# A minibinder against a BON domain-containing protein

Our target was a BON domain-containing protein from Acidobacteriota.

Target sequence: MKRGILGTFLMAAALVATAGASSKDIPTAPRTDADLAKAVRHEILMYPHYTLWDDVSFQVQNGSVELLGDVSQPYKKSDLQKIVQHVPGVTAVTNELKVLPLSPFDDQLRVRVARAIYSDPTLSRYSMGAIPQIHIIVDNGHVTLTGAVNTAMEKQIAGMRASGAGRAFGPIVNNLTVDNPPHKKS

Starting minibinder: MSEENSRIVVVFDAHGEVLDAVLARIEDADKVTAELEDEYRETYGEDFLILPRLPDSRPYPNVRVYR

Predicted structure:
């Protein structure tokens, strides 16, 4: 029943009324969803206010983009929608970004965790690129780490450093992925 | 070595906004960081973050050069 409620399961026909566009209404720019995803990802990463306090992801289907994740300020949610809407080939944007609470306690916790992680000699290099690679998401005192590190040891160190910073309202959620080596988990 | 013989040592407030940015040679980056820690602690207490960044990582306005 819930999936498509029966019935039809087909296509998100329920979405037809909103987007009007379906898979058959390919935008005039000839892009696959994979090409579109690369363009969208590039624009998100080039957003000047995208920081280690934010964790944005997205899904692309037939020119429609769904924005997901967390942003630390309300203006980032609206900015990212505009940025993605203007990518050639995007026909619709569904903005499901959550704005994290505006909390001085959470702001201080973000800084404490970042200082604990990035002061570690094995992790400090992750701060140097366009955006620090270890993102620190704080929601009412609850800390989640996202992003990517090269080794399982670095992931473990990041979690231990975040926990040692103190003041979090529960265990650190460590969602870091391990990028290198690509074949370790065949 | 690295073509990156310098760093921009960047100070962020608790919201992630840039408060300061100092271009320094790699060998001076730790010294600059320590000086900025002392400078910003007076006004901001613990509510700031200092990170060394690659110079071409992002455009920063008003970058000062460390002598």
């Amino acid at each position: 029943m819930k999936r498509g409620i029966l019935g039809t399961f087909l296509m998100a026909a329920a979405l037809v009324a909103t987007a009007g566009a379906s898979s058959k209404d390919i935008p005039t720019a000839p892009r696959t969803d994979a090409d579109l995803a690369k363009a969208v990802r590039h624009e998100i990463l080039m957003y000047p206010h995208y920081t280690l306090w934010d964790d944005v992801s997205f899904q692309v289907q037939n020119g429609s983009v769904e924005l997901l994740g967390d942003v630390s300020q309300p203006y980032k949610k609206s900015d990212l929608q505009k940025i993605v809407q203007h990518v050639p080939g995007v026909t619709a944007v569904t903005n499901e970004l959550k704005v994290l609470p505006l909390s001085p306690f959470d702001d201080q916790l973000r800084v404490r965790v970042a200082r604990a992680i990035y002061s570690d000699p094995t992790l400090s290099r992750y701060s140097m690129g366009a955006i620090p690679q270890i993102h620190i998401i704080v929601d009412n005192g609850h800390v989640t780490l996202t992003g990517a590190v090269n080794t399982a040891m670095e992931k473990q160190i990041a979690g231990m450093r975040a926990s040692g910073a103190g003041r979090a309202f529960g265990p650190i959620v460590n969602n870091l992925t391990v990028d290198n080596p690509p074949h370790k988990k065949s | 070595m690295s073509e990156e013989n310098s760093r921009i040592v960047v100070v962020f407030d608790a919201h992630g906004e840039v408060l300061d940015a100092v271009l320094a040679r790699i060998e001076d980056a730790d010294k600059v960081t320590a000086e900025l820690e002392d400078e910003y602690r007076e006004t901001y207490g613990e509510d700031f973050l200092i990170l060394p960044r690659l110079p071409d990582s992002r455009p920063y306005p008003n970058v000062r050069v460390y002598r």

Every structure and outcome here was a computed prediction, untested by experiment.

## The loop at position 58 and the third strand

The modeled complex suggested that p.Ala14Arg with p.Arg58Phe, versus the starting design, loosened binding. The binder's Arg14 rested against target Asp107, as alanine had. Binder Arg58, however, had hydrogen-bonded to the backbone of target Tyr47, Pro48, Tyr50 and Ala130, and phenylalanine, whose ring cannot donate such bonds, found no lasting contact. That loss was the likelier cause, and the starting design remained our best so far, the incumbent.

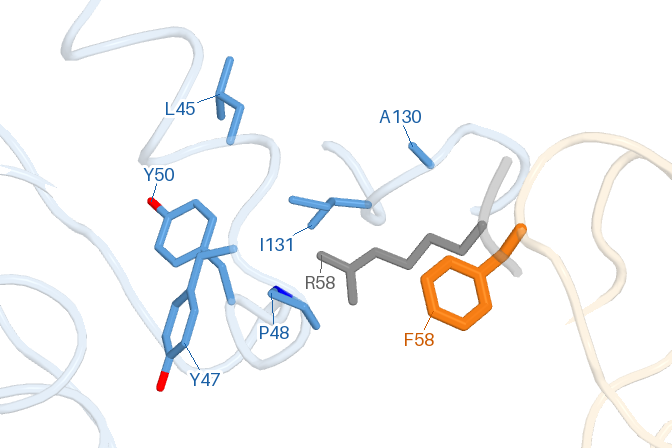
The change p.Arg58Phe, with the old side chain gray, the new one orange, and target residues including Tyr47, Pro48, Tyr50 and Ala130 blue. These views use one predicted model apiece and draw its polar contacts as dashes; the discussion ignores those that don't recur across predictions.

The variant combining p.Ala14His and p.Arg53Phe was predicted to leave the binder less able to bind. Arg53, on the binder's third strand, had hydrogen-bonded to the backbone of target Ser127, Gly129 and Ala130. A phenyl ring could not do that, but the variant was not placed reliably on the target, so this explanation remained an inference.

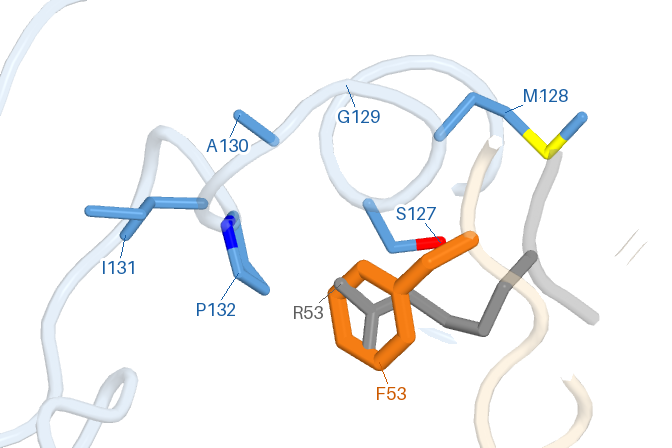
The change p.Arg53Phe beside the target stretch from Ser127 to Pro132.

Grafting p.Asp47Trp and p.Ser57Ile onto the incumbent loosened its predicted grip. Binder Asp47 had only grazed target Gln108, whereas tryptophan lay against Pro104, Asp107 and Gln108. In another binder loop, Ile57 gave up serine's contact with target Gly129, and neighboring Arg58 lost its bonds to target Tyr47 and Pro48. The added packing apparently did not make up for those losses.

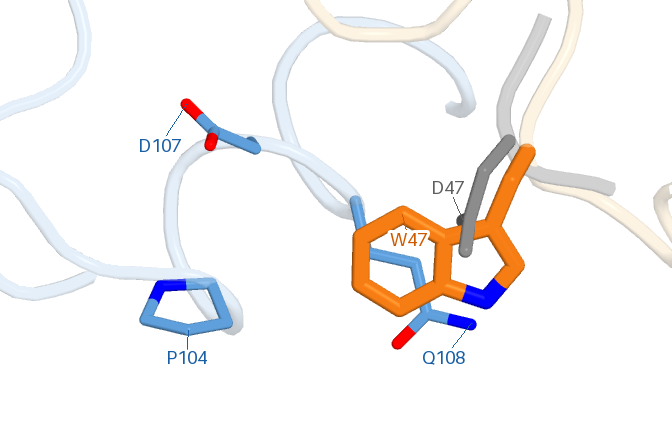
The change p.Asp47Trp with target Pro104, Asp107 and Gln108.

## Around target Arg115 and the flanking loops

Relative to the incumbent, p.Asp47Glu, p.Phe48Tyr and p.Leu51Val together seemed, in the model, to strongly disfavor complex formation. Binder Phe48 had held target Arg115 through packing and a backbone hydrogen bond, while binder Leu51 had lain against target Tyr118 and Ser127. An added hydroxyl or a shorter side chain might have disturbed that fit, but no dependable arrangement emerged to tell us.

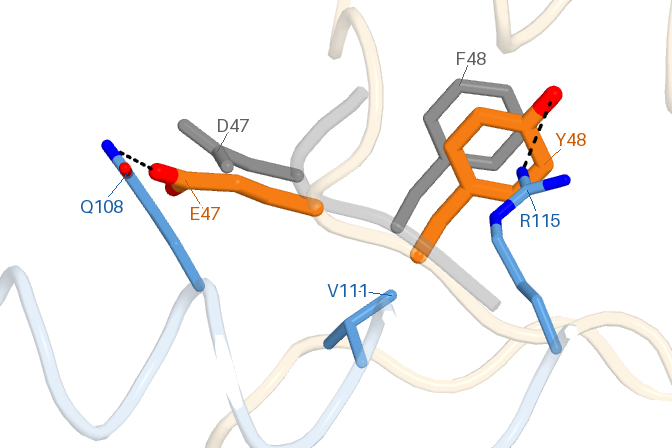
The changes p.Phe48Tyr and p.Asp47Glu with target Gln108, Val111 and Arg115.

Modeling suggested that p.Glu37Gln with p.Arg58Leu weakened binding. Glu37, on the binder's first helix, had formed a salt bridge with target Arg115, and neutral glutamine kept no regular contact. Binder Leu58 merely brushed target Ala130, where arginine had bonded to the backbone. Each change removed a polar interaction, so either could have been responsible.

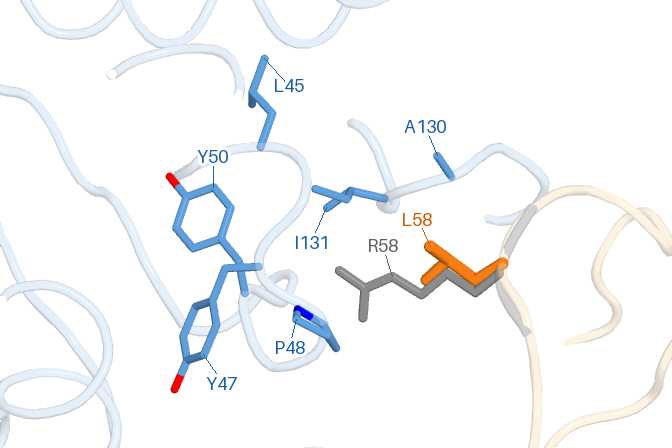
The change p.Arg58Leu with target Tyr47, Pro48, Tyr50 and Ala130.

The variant carrying p.Glu17Leu and p.Arg58Phe was expected to bind less well than the incumbent. The binder's loop residue Glu17 had hydrogen-bonded to target Tyr75, and neither hydrophobic replacement settled against the target. Binder Asp47 gained a hydrogen bond to target Gln108, which apparently did not offset the bonds lost at positions 17 and 58.

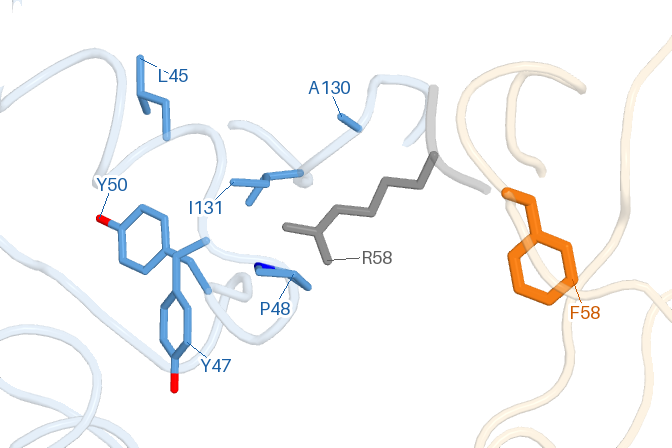
The change p.Arg58Phe near target Tyr47, Pro48, Tyr50 and Ala130.

Introducing p.Phe48Asp and p.Leu54Val greatly loosened the computed grip, leaving the binder's placement uncertain. Aspartate might look like a natural partner for target Arg115, but it lacked the broad ring that had packed there. Valine also shortened the binder side chain that had rested on target Met128. Lost packing at either site was a plausible cause.

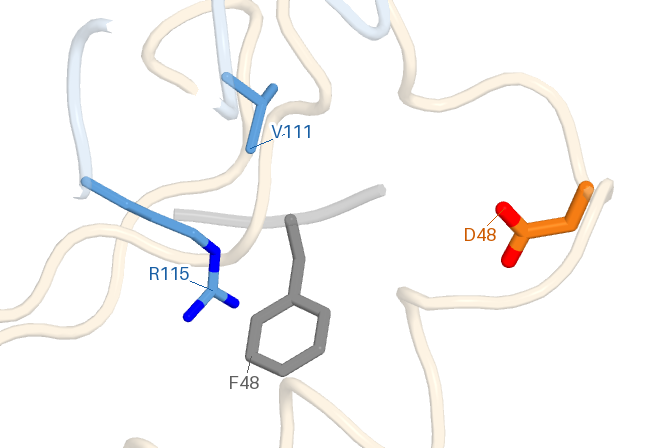
The change p.Phe48Asp, overlaid on the earlier design's position, with target Val111 and Arg115.

## Around target Leu52, Met128 and Asp107

Relative to the incumbent, p.Gly16Tyr, p.Arg53Tyr and p.Ser57Ala seemed to leave predicted complex formation about the same. Binder Gly16 had scarcely reached the target, whereas tyrosine nestled against target Thr51, Leu52, Trp53 and Pro132. Binder Tyr53 and Ala57 both touched target Gly129, but position 53 lost its hydrogen bonds, and binder Arg58 let go of target Tyr47 and Pro48. Gains and losses may have canceled, and the incumbent stayed.

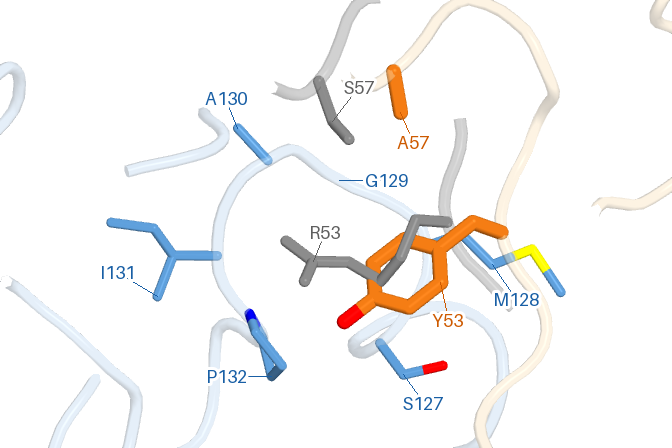
The changes p.Arg53Tyr and p.Ser57Ala along target Ser127 to Pro132.

The modeled complex suggested that p.Leu51Ile with p.Leu54Met tightened binding. Binder Ile51 kept leucine's contacts with target Tyr118 and Ser127 and added Leu52. Binder Met54 preserved both the packing and the backbone-to-backbone hydrogen bond with target Met128. Elsewhere, binder Phe12 met target Leu52 and binder Pro59 met target Met46, although contacts with target Pro48 and Pro132 were lost. A better hydrophobic fit may have been the reason, and both changes were carried forward.

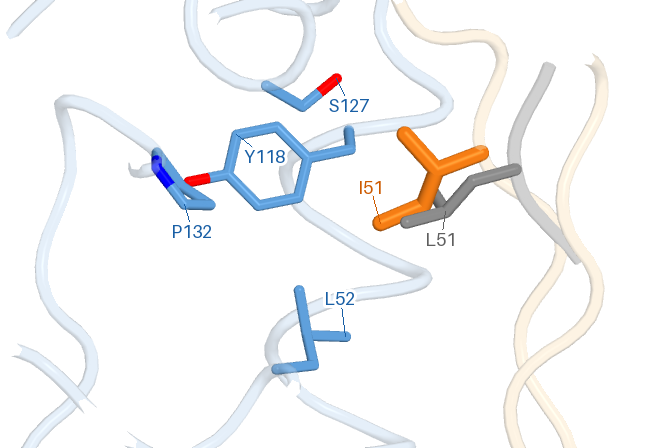
The change p.Leu51Ile with target Leu52, Tyr118, Ser127 and Pro132.

The variant with p.His15Lys and p.Arg53Lys was predicted to leave the binder better able to bind. At binder position 15, a hydrogen bond to target Asp107 became a salt bridge, as suits lysine's dependable positive charge. Binder Lys53 retained arginine's bonds to the backbone of target Ser127 and Gly129 and also leaned on Met128. Either lysine could have supplied the gain, and both joined the incumbent.

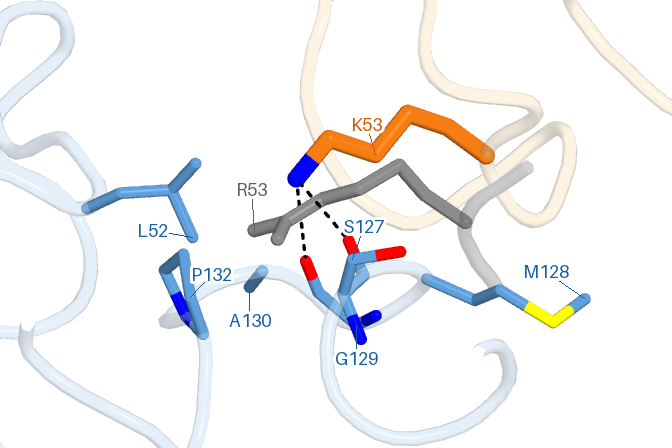
The change p.Arg53Lys with target Ser127, Met128 and Gly129.

## The target helix at Arg115 and the neighboring backbone sites

Grafting p.Phe48Pro and p.Leu49Tyr onto the incumbent sharply loosened its predicted grip. Binder Phe48 had made a backbone hydrogen bond to target Arg115, and binder Leu49 had fitted among target Trp53, Ala114 and Arg115. Proline may have distorted the approach to the strand, or tyrosine may have been too bulky, but the model offered no trustworthy complex to inspect.

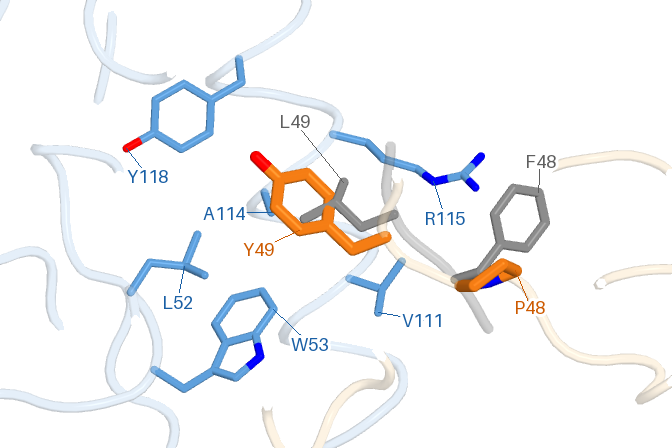
The changes p.Leu49Tyr and p.Phe48Pro with target Trp53, Ala114 and Arg115.

Against the incumbent, p.Glu17Ser with p.Asp47Pro seemed to disfavor the modeled complex. The shorter serine lost the binder's hydrogen bond to target Tyr75. Proline kept aspartate's contact with target Gln108 and added Val111, but binder Arg41 now sat close to the similarly charged target Arg115. That repulsion, or a stiffer loop, might have outweighed the extra packing.

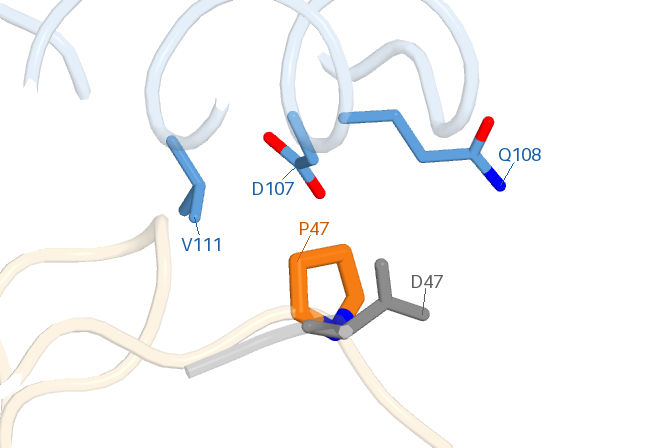
The change p.Asp47Pro with target Asp107, Gln108 and Val111.

Modeling suggested that p.Glu37Gly with p.Lys53Glu greatly weakened binding. Glycine removed the binder side chain that had formed a salt bridge with target Arg115. Glutamate put a negative charge where lysine had donated hydrogen bonds to the target backbone, a poor match for carbonyl oxygens. With no reliable placement of the variant, both explanations remained chemical inferences.

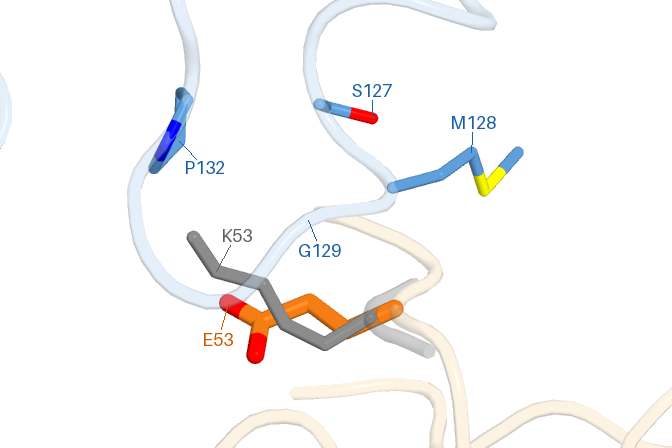
The change p.Lys53Glu with target Ser127, Met128, Gly129 and Pro132.

The variant combining p.Phe48Tyr, p.Leu49Gln and p.Arg58Asp was expected to be far less able to bind. It made the binder more polar opposite target Trp53, Ala114 and Arg115, and reversed the charge that had faced the backbone of target Tyr47, Tyr50 and Ala130. Any of these changes could have hurt, and the new contacts could not be established.

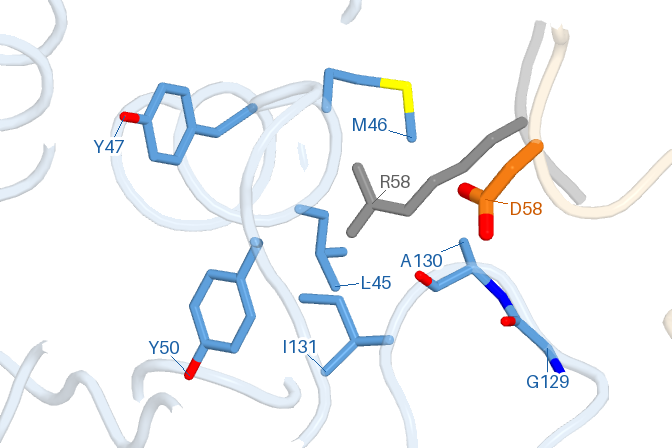
The change p.Arg58Asp, overlaid on the earlier design's position, with target Tyr47, Tyr50 and Ala130.

## The third strand and the surrounding binder loops

Adding p.Asp47Asn, p.Ile51Leu and p.Pro52Val to the incumbent improved its computed grip. Binder Asn47 stayed against target Gln108 while shedding a negative charge. The restored binder Leu51 contacted target Tyr118 and Ser127, where isoleucine had by then been touching Leu52 and Ser127. Binder Val52, like proline, only skimmed the target, and binder Glu17 lost its bond to target Tyr75. These contacts did not clearly explain the gain, but all three changes were kept.

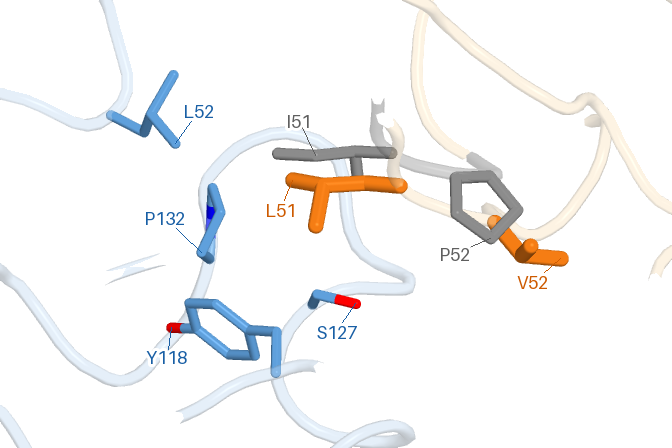
The changes p.Ile51Leu and p.Pro52Val with target Leu52, Tyr118, Ser127 and Pro132.

Relative to this incumbent, p.Asp56Tyr, p.Arg58Met and p.Tyr60Ala seemed to leave predicted complex formation essentially unaffected. Binder positions 56 and 60 had no persistent target contact before or after. Binder Arg58 had by now been bonding only to target Tyr50, which perhaps made it easier to spare. Methionine lost that bond, while binder Glu17 regained target Tyr75 and binder Ser57 met target Ala130. The incumbent was retained.

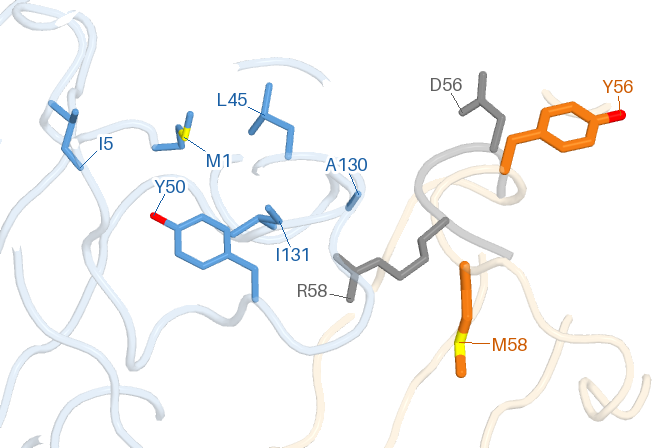
The changes p.Arg58Met and p.Asp56Tyr with target residues including Leu45, Tyr50 and Ala130.

The modeled complex suggested that p.Lys15Phe with p.Asp56Ile loosened binding. Phenylalanine traded the binder's salt bridge to target Asp107 for glancing contacts with Trp53, Gln73 and Asp107, and binder Ala14 also slipped off that aspartate. Since binder position 56 still did not engage the target, the lost charge pair was the likelier explanation.

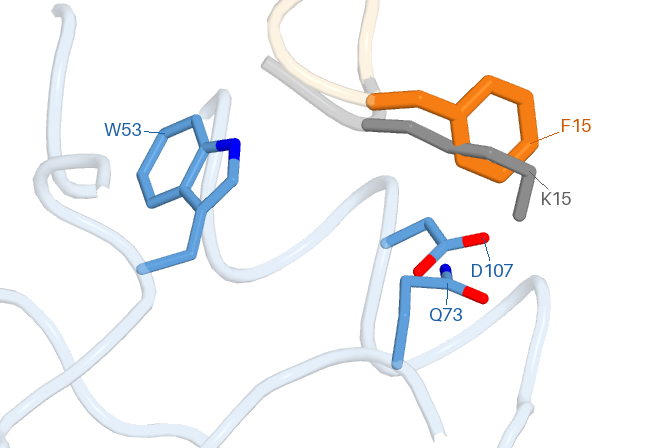
The change p.Lys15Phe with target Trp53, Gln73 and Asp107.

The variant with p.Phe48Met, p.Lys53Phe and p.Asp56Trp was predicted to leave the binder much less able to bind. Binder Met48 kept the backbone bond to target Arg115 but lost the packing. Binder Phe53 lay against target Met128 and Pro132 without lysine's hydrogen bonds, and binder Trp56 found no stable partner. The salt bridge from binder Glu46 to target Arg112 also disappeared, as did packing against target Gln108 and Ser127, suggesting a disturbance across the interface.

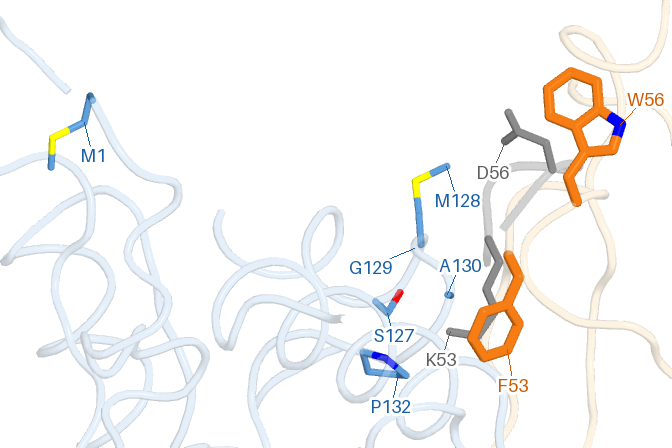
The changes p.Lys53Phe and p.Asp56Trp with target Ser127, Met128, Gly129 and Pro132.

## The interface as a whole

The best design overall carried p.His15Lys, p.Asp47Asn, p.Pro52Val, p.Arg53Lys and p.Leu54Met, with position 51 back at its original leucine. It was predicted to bind far better than the starting design, and its interface was modeled with confidence.

Final minibinder: MSEENSRIVVVFDAKGEVLDAVLARIEDADKVTAELEDEYRETYGENFLILVKMPDSRPYPNVRVYR

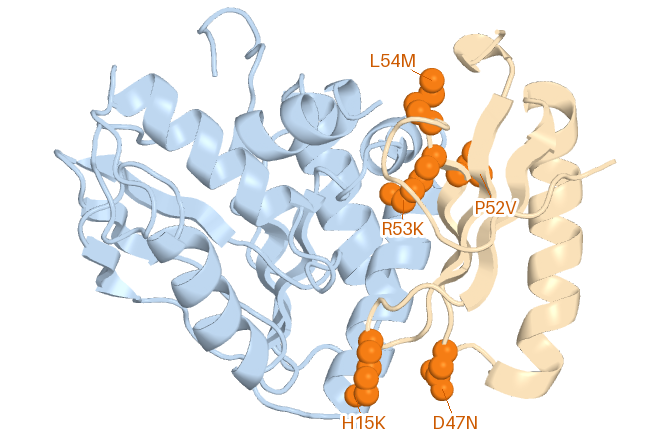
The whole final complex, with the target pale blue, the binder pale orange, and side chains that differ from the start as orange spheres.

So what did this target want from a binder? Because changes always came in groups, the lessons for individual positions were inferences. At the center, the predictions favored hydrophobic binder side chains: Phe48 against target Arg115, Leu49 against target Ala114 and Arg115, leucine or isoleucine at 51 near target Tyr118 and Ser127, and Met54 against target Met128. Binder positions 48 and 54 also supplied backbone hydrogen bonds.

Around that center, they favored complementary charges, with binder Lys15, Glu37 and Glu46 facing target Asp107, Arg115 and Arg112, respectively. Binder position 53 suited a flexible, positively charged donor for the backbone of target Ser127 and Gly129, although tyrosine was tolerated alongside new packing elsewhere. Asparagine fitted at binder position 47, beside target Gln108. Binder Arg58 seemed worth keeping while it bonded broadly to the target backbone, and became replaceable once that network had shrunk.

The predictions went against every variant that replaced binder Phe48, Leu49 or Glu37, put phenylalanine or glutamate at position 53, or exchanged Lys15 for phenylalanine. On the whole, they favored modest changes that preserved the central packing and its surrounding polar bonds over added aromatic bulk.